# Nanobody design against a Campylobacter sputorum nucleotidyltransferase family protein

The target, a nucleotidyltransferase family protein from Campylobacter sputorum: MLTKDDILKYLSEIKPLLQKDGIKEIGLFESYAIGEEETNSDVDLVVFTEKEFLDRLKGIDCILYFENLREKISKDLNKPVDLVKVFQKKN

The starting binder, a nanobody (VHH), numbered sequentially along its chain: QVKLEESGGGLVQAGGSLRLSCAASERTVNSKAVAWFRQAPGAEREFVAVIFGYRGRTYYADSVKGRFTISRDNAKVTVYLQMNNLKREDTAVYFCAVVPGLGILTKPESYGYWGQGTQVTVSS

The two are predicted to dock like this:
């Protein structure tokens, strides 16, 4: 059964690759984060971007980047994944 | 390498319809995202549409939204591009490709393998 520790280990392994793309941080929240997961629980992740992320990946490129990332993580964990994206502003 | 074969191209009058097929050699493609690109003479390959494996979400280039529909039939291990209300600017060789793990998915450089393509010619 997939656990919080399994997910955190996985996230630590992919984080360097994501940082090359301009992702500042990726974290776990909701059911898995608080230990209330069930067999069919979604894995809920939050992604924080670096300040200039949207300058480099605009429009559909940004949309497809995150959809592809969600697909990759879902396949790697063999679980449904939701990604919440928090874009940093230059202000 | 997973082999993809495009088919269904041809000559069609403007306003007409055509359905392209992208048949895969391995069932593992059913769990992978597949994209269509096209290349007009003298132009670079451009992104047309993508269908993702999980939950089947689809995305389209602005130039084809509302006219083209990407879909898949996992029993036949085939991805389709239904093209309606075709225009002369849709004339191109159409290619399908398996979406890579990471990269910018609208850039052909992100893709490692391409099929032979299928010619679509739209006459006035």
């Amino acid at each position: 059964m997939l656990t919080k520790d399994d997910i955190l280990k996985y996230l630590s392994e992919i984080k360097p690759l994501l940082q090359k793309d301009g992702i500042k941080e990726i974290g776990l929240f909701e059911s898995y984060a608080i230990g209330e997961e069930e067999t069919n629980s979604d894995v809920d992740l939050v992604v924080f971007t670096e300040k200039e992320f949207l300058d480099r990946l605009k429009g559909i490129d940004c949309i497809l980047y995150f959809e592809n990332l969600r697909e990759k993580i879902s396949k790697d964990l063999n679980k449904p994944v939701d990604l919440v994206k928090v874009f940093q502003k230059k202000n | 390498q997973v082999k993809l074969e495009e088919s269904g191209g041809g000559l069609v009058q403007a306003g007409g319809s055509l359905r392209l097929s992208c048949a895969a050699s391995e069932r593992t493609v059913n769990s992978k995202a597949v994209a269509w690109f096209r290349q007009a003479p003298g132009a670079e390959r451009e992104f047309v549409a993508v269908i993702f494996g999980y939950r089947g979400r689809t995305y389209y280039a602005d130039s084809v939204k509302g006219r083209f529909t990407i879909s898949r039939d996992n029993a036949k291990v085939t991805v389709y591009l239904q093209m309606n209300n075709l225009k002369r600017e849709d004339t191109a060789v159409y290619f399908c490709a398996v979406v890579p793990g990471l990269g910018i998915l609208t850039k052909p450089e992100s893709y490692g393998y391409w099929g032979q393509g299928t010619q679509v010619t739209v006459s006035s």

All structures and binding effects here are computed predictions, and none has been tested in the laboratory.

## Step 1: Binder positions 52 and 105

Q: Does pairing p.Phe52Gln with p.Leu105Asp cost any binding, with the starting design as the baseline?

A: Yes, much of the predicted binding is lost. In the baseline, Phe52 in CDR2 lies against the target's Leu64, Glu67, Asn68 and Glu71, while Leu105 in CDR3 covers target Leu64 and Asn68. The variant cannot be placed reliably on the target. Both replacements put polar groups where hydrophobic ones cover a leucine, a plausible cause, though their effects cannot be separated. Neither is kept.

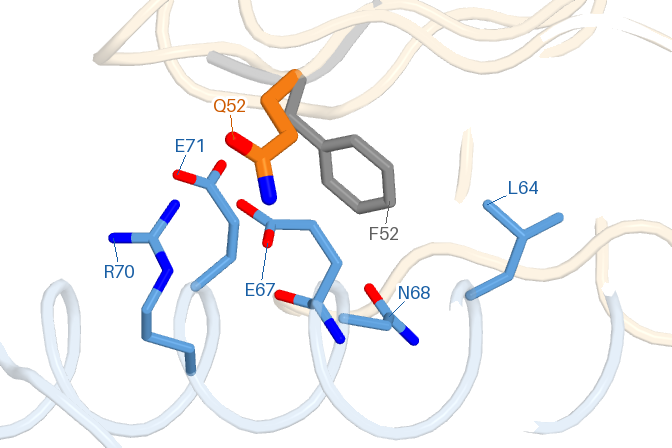
The p.Phe52Gln change, overlaid on the baseline pose near target Leu64, Glu67, Asn68 and Glu71, with the old side chain gray, the new one orange and target residues blue. Only one of the repeated predictions is pictured each time, with dashes for its possible hydrogen bonds; the text counts only contacts that most of the models share.

## Step 2: Binder position 52

Q: Is the p.Phe52His variant predicted to bind more tightly or more loosely than the baseline?

A: Far more loosely, and modeling finds no dependable pose. Histidine keeps a flat ring but is smaller and more polar than phenylalanine. It probably makes a poorer cover for target Leu64 and the neighboring helical surface, so a ring alone seems insufficient. Phe52 stays.

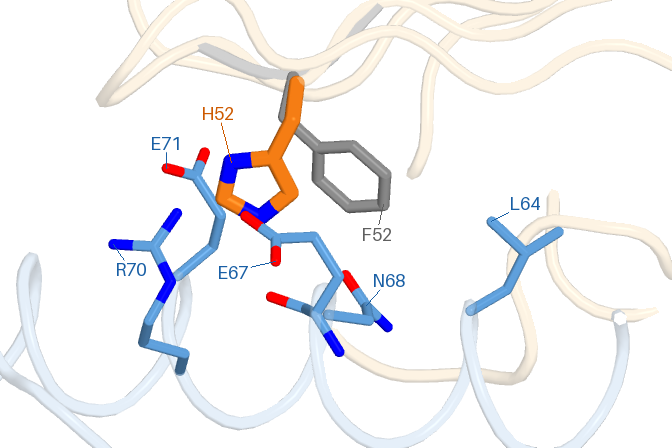
The p.Phe52His change, overlaid on the baseline pose beside target Leu64, Glu67, Asn68 and Glu71.

## Step 3: Binder position 106

Q: What does p.Thr106Tyr do to binding?

A: It greatly weakens predicted binding. Thr106 in CDR3 forms a hydrogen bond with target Asp61, whereas the variant has no well-defined position on the target. Tyrosine also has a hydroxyl, but carries it at the far end of a bulky ring, which likely cannot fit the same spacing. Thr106 is retained.

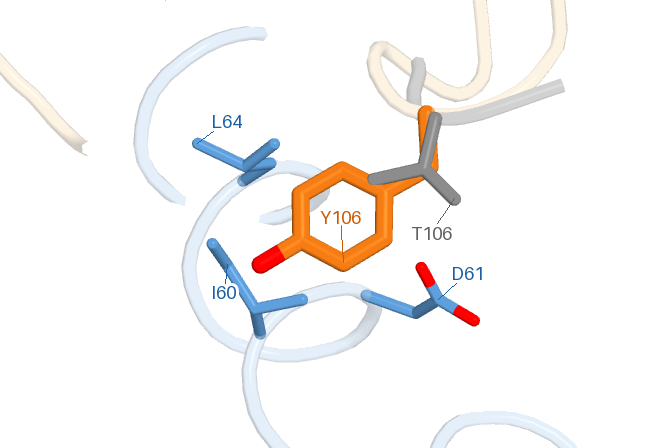
The p.Thr106Tyr change, superimposed on the baseline pose near target Ile60, Asp61 and Leu64.

## Step 4: Binder position 55

Q: Does p.Arg55Leu cost anything in binding?

A: No, the design gains predicted binding. Arg55 in CDR2 has no consistent contact with the target. Leu55 rests against target Arg70, and its backbone forms a hydrogen bond with target Glu71. The binder's Tyr54 also gains a contact with target Ser74.

Leucine can lie along the hydrocarbon stretch of an arginine without bringing a second positive charge, which may let the loop settle closer. The variant becomes the baseline.

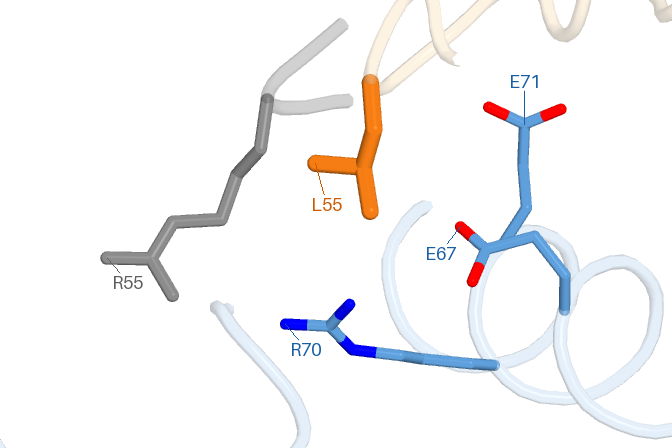
The p.Arg55Leu change beside target Glu67, Arg70 and Glu71.

## Step 5: Binder position 54

Q: Does p.Tyr54Ile make the binder hold more tightly or more loosely?

A: Much more loosely, in the prediction. Tyr54 in CDR2 leans on target Ser74 and bonds to target Glu71 through its backbone. With isoleucine, no trustworthy complex emerges. A backbone hydrogen bond does not require tyrosine, so this baseline may depend on the ring's packing or its influence on loop shape, but the contacts do not settle the matter. The change is set aside.

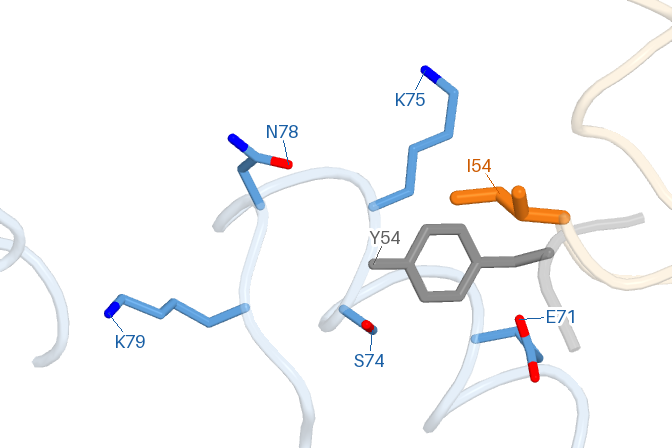
The p.Tyr54Ile change near target Glu71, Ser74 and Lys75.

## Step 6: Binder position 31

Q: How does p.Ser31Arg affect binding?

A: Predicted binding holds about steady. Ser31 in CDR1 only grazes target Lys75, and Arg31 only grazes target Glu71 and Lys75. Arginine could in principle pair with the glutamate or repel the lysine, but it seems too loosely engaged for either to matter. The baseline keeps Ser31.

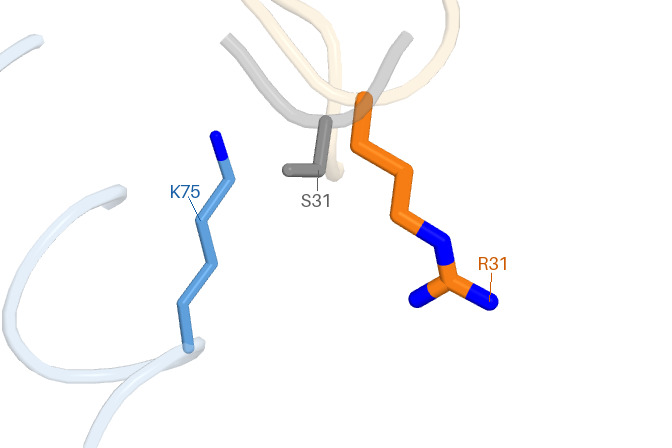
The p.Ser31Arg change beside target Lys75.

## Step 7: Binder position 105

Q: Is there a binding cost to p.Leu105Gln?

A: Yes, the predicted cost is large. Leu105 sits against target Leu64 and Asn68, and the glutamine variant has no convincing bound arrangement. Glutamine is of broadly similar size but ends in a polar amide, which suggests that the site needs leucine's hydrophobic surface. This single change shows that position 105 is sensitive even with the binder's Phe52 intact. Leu105 stays.

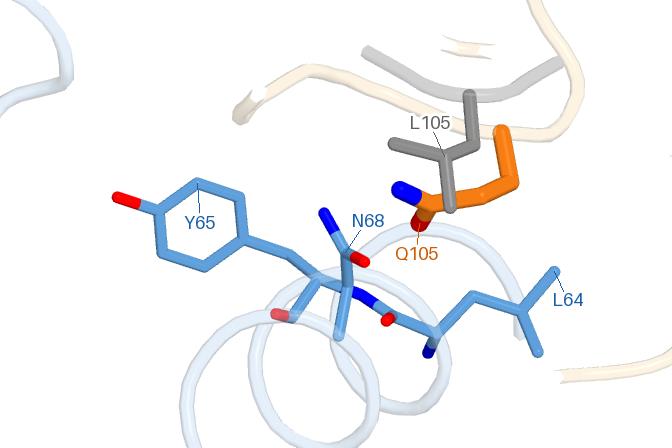
The p.Leu105Gln change near target Leu64, Tyr65 and Asn68.

## Step 8: Binder position 57

Q: Compared with the baseline, is the p.Arg57Glu variant a tighter or a looser binder?

A: It is predicted to be far looser. Arg57 in CDR2 forms a salt bridge with target Glu67 while sitting close to the positive charge of target Arg70. Glutamate might seem a good partner for that arginine, yet the variant's placement is uncertain. Reversing the charge removes the salt bridge and would put one acid beside another, which probably outweighs any new attraction. Arg57 remains.

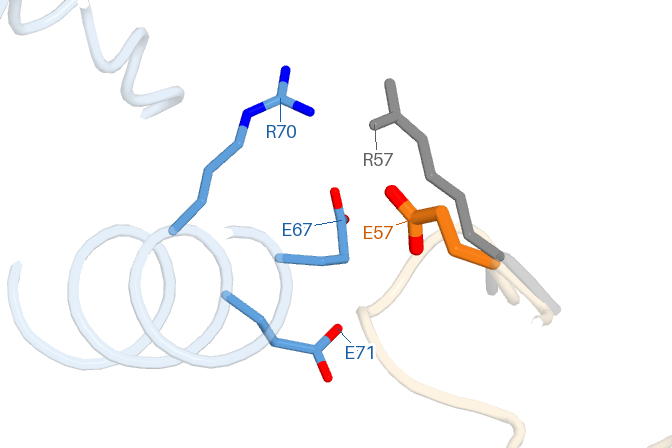
The p.Arg57Glu change, overlaid on the baseline pose near target Glu67, Arg70 and Glu71.

## Step 9: Binder positions 52 and 102

Q: What do p.Phe52Gln and p.Leu102Val together do to binding?

A: They sharply weaken predicted binding, leaving no reliable model of the complex. Phe52 normally covers target Leu64, Glu67, Asn68 and Glu71, whereas Leu102 in CDR3 merely brushes target Leu17 and Asp21. Step 2 makes the loss of phenylalanine the likelier cause, but the shorter valine is not tested alone. Both changes are dropped.

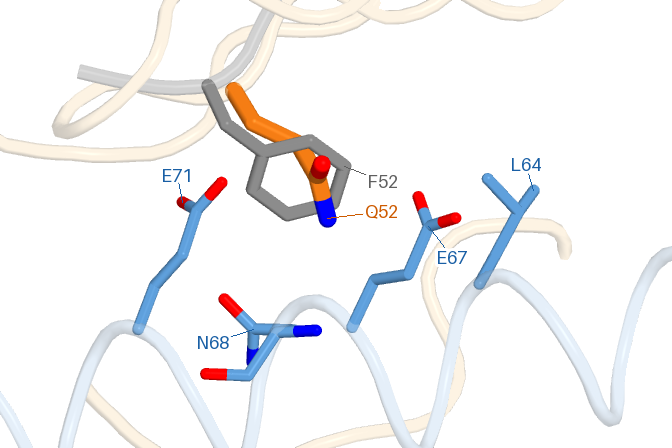
The p.Phe52Gln change among target Leu64, Glu67, Asn68 and Glu71.

## Step 10: Binder position 105

Q: Does p.Leu105Lys give up any binding?

A: Yes, a great deal of predicted binding goes, along with any clear pose. Lysine has a hydrocarbon stem, but it is unbranched and ends in a charge that is costly to bury. Like glutamine, it appears unable to replace leucine against target Leu64 and Asn68. The baseline is unchanged.

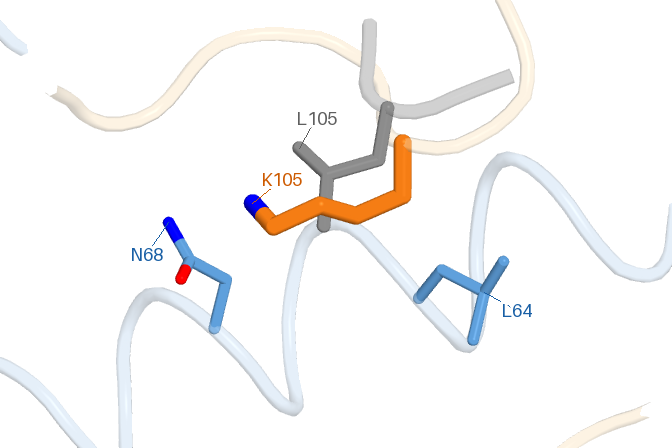
The p.Leu105Lys change beside target Leu64 and Asn68.

## Step 11: Binder position 103

Q: Does p.Gly103Ile tighten or loosen binding?

A: It loosens predicted binding greatly. Gly103 in CDR3 has only a glancing contact with target Tyr65, yet the isoleucine variant finds no secure placement. So slight a contact does not explain the loss. Glycine permits backbone angles and close approaches that other residues disfavor, and the loop may need that freedom. Gly103 stays.

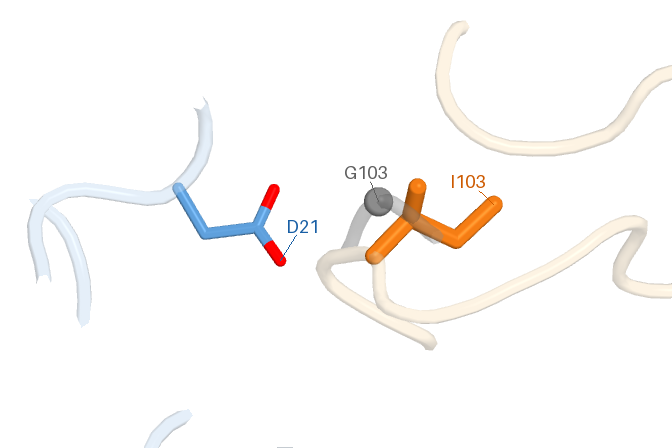
The p.Gly103Ile change, shown with target Asp21.

## Step 12: Binder positions 59 and 105

Q: What happens to binding with p.Tyr59His plus p.Leu105Tyr?

A: Predicted binding falls steeply. Tyr59 in CDR2 lies across target Ile63, Leu64 and Glu67, and Leu105 meets the same Leu64 along with target Asn68. The double variant yields no credible pose. Histidine offers less surface at position 59, and tyrosine may crowd position 105, but either or both could be responsible. Neither is carried forward.

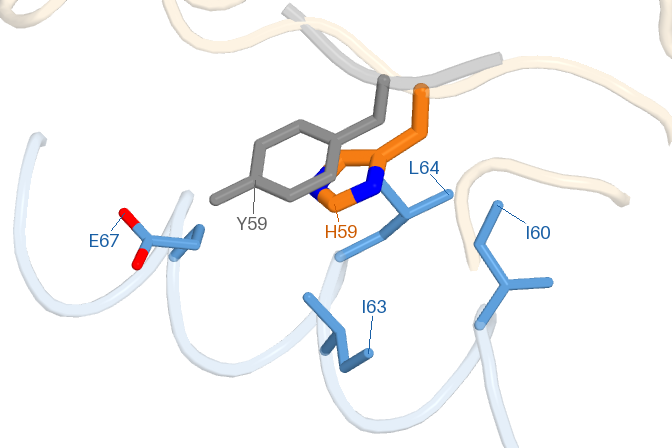
The p.Tyr59His change near target Ile60, Ile63, Leu64 and Glu67.

## Step 13: Binder positions 53 and 57

Q: Do p.Gly53Lys and p.Arg57Trp together cost any binding?

A: Yes, the predicted loss is severe, and the model cannot settle on a pose. In the baseline, the backbone of Gly53 in CDR2 bonds to target Glu71, and Arg57 pairs with target Glu67. Tryptophan cannot form that salt bridge, while a side chain at position 53 may disturb the loop's close approach. Their separate effects are unknown, and both are discarded.

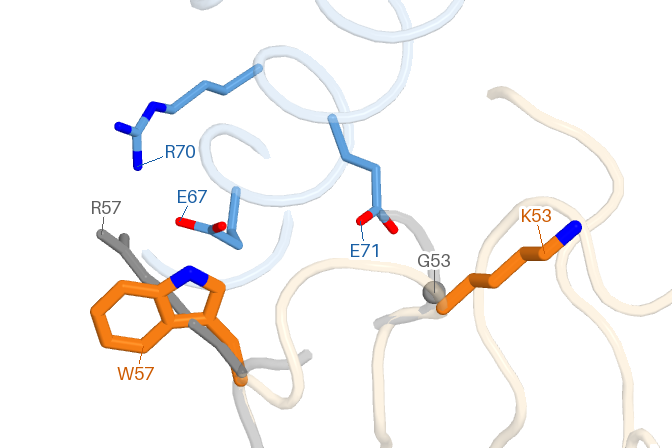
The p.Arg57Trp and p.Gly53Lys changes, superimposed on the baseline pose near target Glu67, Arg70 and Glu71.

## Step 14: Binder position 103

Q: Is the p.Gly103Asn variant expected to bind more tightly or more loosely?

A: Much more loosely, with no dependable bound structure. Gly103 makes little contact beyond its light touch on target Tyr65. Polar asparagine and hydrophobic isoleucine both fare badly here, which points to limited room or a backbone preference rather than polarity. Glycine is kept.

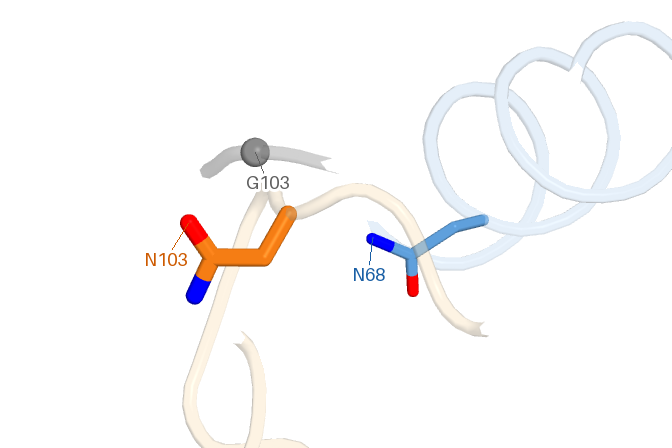
The p.Gly103Asn change, shown with target Asn68.

## Step 15: Binder positions 32 and 50

Q: What does combining p.Lys32Asp with p.Val50Ile do to binding?

A: It strengthens predicted binding. Lys32 in CDR1 scarcely meets target Lys75, whereas Asp32 forms a salt bridge with it, turning a like-charged pair into an attractive one. In CDR2, Ile50 contacts target Leu64 as valine does, with an extra carbon that may fill the space better.

Elsewhere, the binder's Leu102 now nestles against target Leu69 and Lys72, while its Pro100 loses a backbone hydrogen bond to target Asn68. Neither change is tested alone, so the gain belongs to the pair. Both enter the baseline.

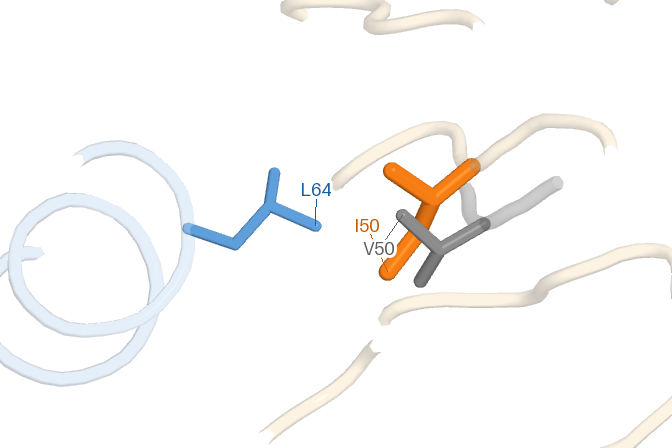
The p.Val50Ile change beside target Leu64.

## Step 16: Binder position 52

Q: Does p.Phe52Tyr carry a binding penalty?

A: Yes, a large one is predicted, and the variant cannot be positioned with any certainty. Tyrosine adds only a hydroxyl to the ring that covers target Leu64, Glu67, Asn68 and Glu71. That group may lack room or a hydrogen-bonding partner. Every replacement tried here is more polar than phenylalanine, consistent with a snug site that prefers a nonpolar ring. Phe52 remains.

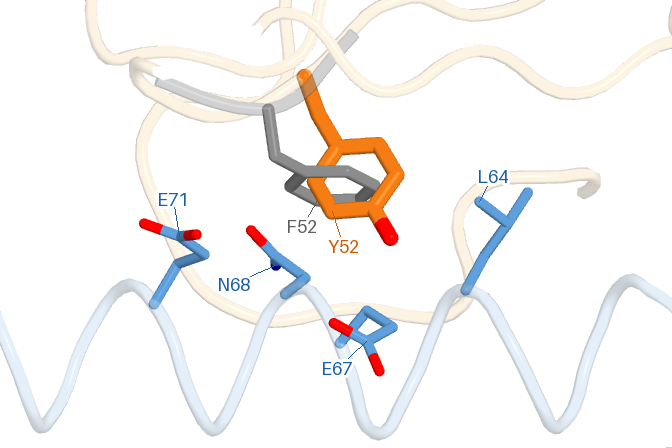
The p.Phe52Tyr change among target Leu64, Glu67, Asn68 and Glu71.

## Step 17: Binder position 32

Q: Does the p.Asp32Glu variant bind more tightly or more loosely than the baseline?

A: Neither; it is predicted to bind about as well. Glu32 keeps the salt bridge that Asp32 makes with target Lys75. The flexible lysine can probably accommodate either length of acidic side chain. Asp32 stays in the baseline.

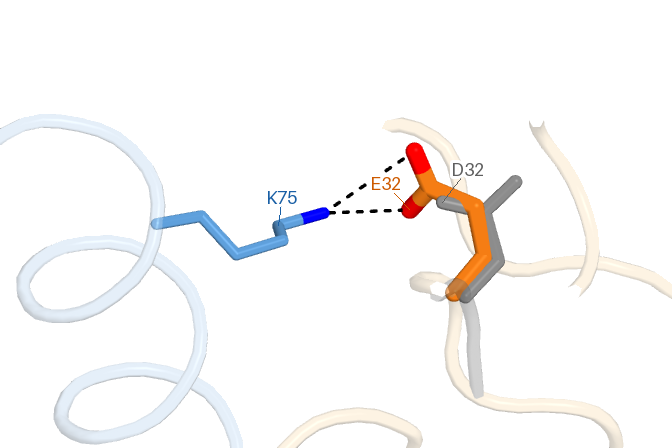
The p.Asp32Glu change beside target Lys75.

## Step 18: Binder position 54

Q: What does p.Tyr54Ile do to binding in the present baseline?

A: It strengthens predicted binding. Tyr54 lies against target Glu71 and Ser74, while Ile54 lies against target Glu71 and Lys75. The backbone hydrogen bond to Glu71 is preserved.

The same change causes a large predicted loss in step 5, and the two baselines differ only by p.Lys32Asp and p.Val50Ile. Perhaps the binder's Asp32 holds target Lys75 where isoleucine can meet its hydrocarbon stem, or the firmer interface no longer needs the ring. Either explanation is an inference, but the outcome evidently depends on the surrounding sequence. The change is kept.

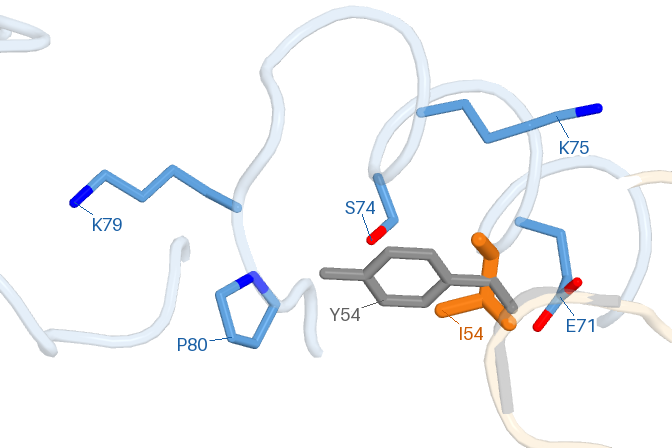
The p.Tyr54Ile change, shown with target Glu71, Ser74, Lys75 and Lys79.

## The resulting design

The best design overall carries p.Lys32Asp, p.Val50Ile, p.Tyr54Ile and p.Arg55Leu. It is predicted to bind far better than the starting nanobody, and its interface is modeled with confidence.

Its sequence: QVKLEESGGGLVQAGGSLRLSCAASERTVNSDAVAWFRQAPGAEREFVAIIFGILGRTYYADSVKGRFTISRDNAKVTVYLQMNNLKREDTAVYFCAVVPGLGILTKPESYGYWGQGTQVTVSS

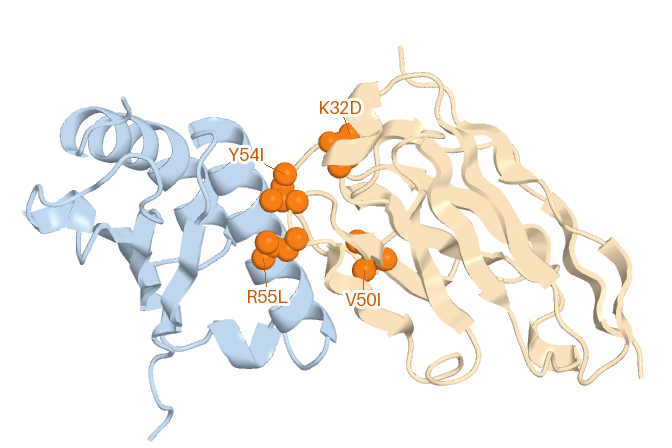
The whole final complex, with the target pale blue, the binder pale orange and the side chains that differ from the start as orange spheres.

## What this target wants from a binder

The predictions favor hydrophobic cover for the helical surface around target Leu64, supplied by the binder's Phe47, Ile50, Phe52, Tyr59 and Leu105. Among the residues tried, phenylalanine at 52 and leucine at 105 are strongly preferred. The binder's Leu102 and Ile104 extend the packing, although their individual importance is untested.

Around this core, the models favor matched polar partners: binder Arg57 for target Glu67, binder Thr106 for target Asp61, and an acid of either length at binder position 32 for target Lys75. The backbone of binder residues 53 to 55 bonds to target Glu71, and that of binder Gly101 to target Asn68. Leucine at binder position 55 suits target Arg70, while isoleucine at 54 is favored only once Asp32 and Ile50 are present.

The predictions argue against more polar side chains at binder positions 52 and 105, charge reversal at 57, a bulky ring at 106 and replacement of Gly103, however little that glycine seems to touch.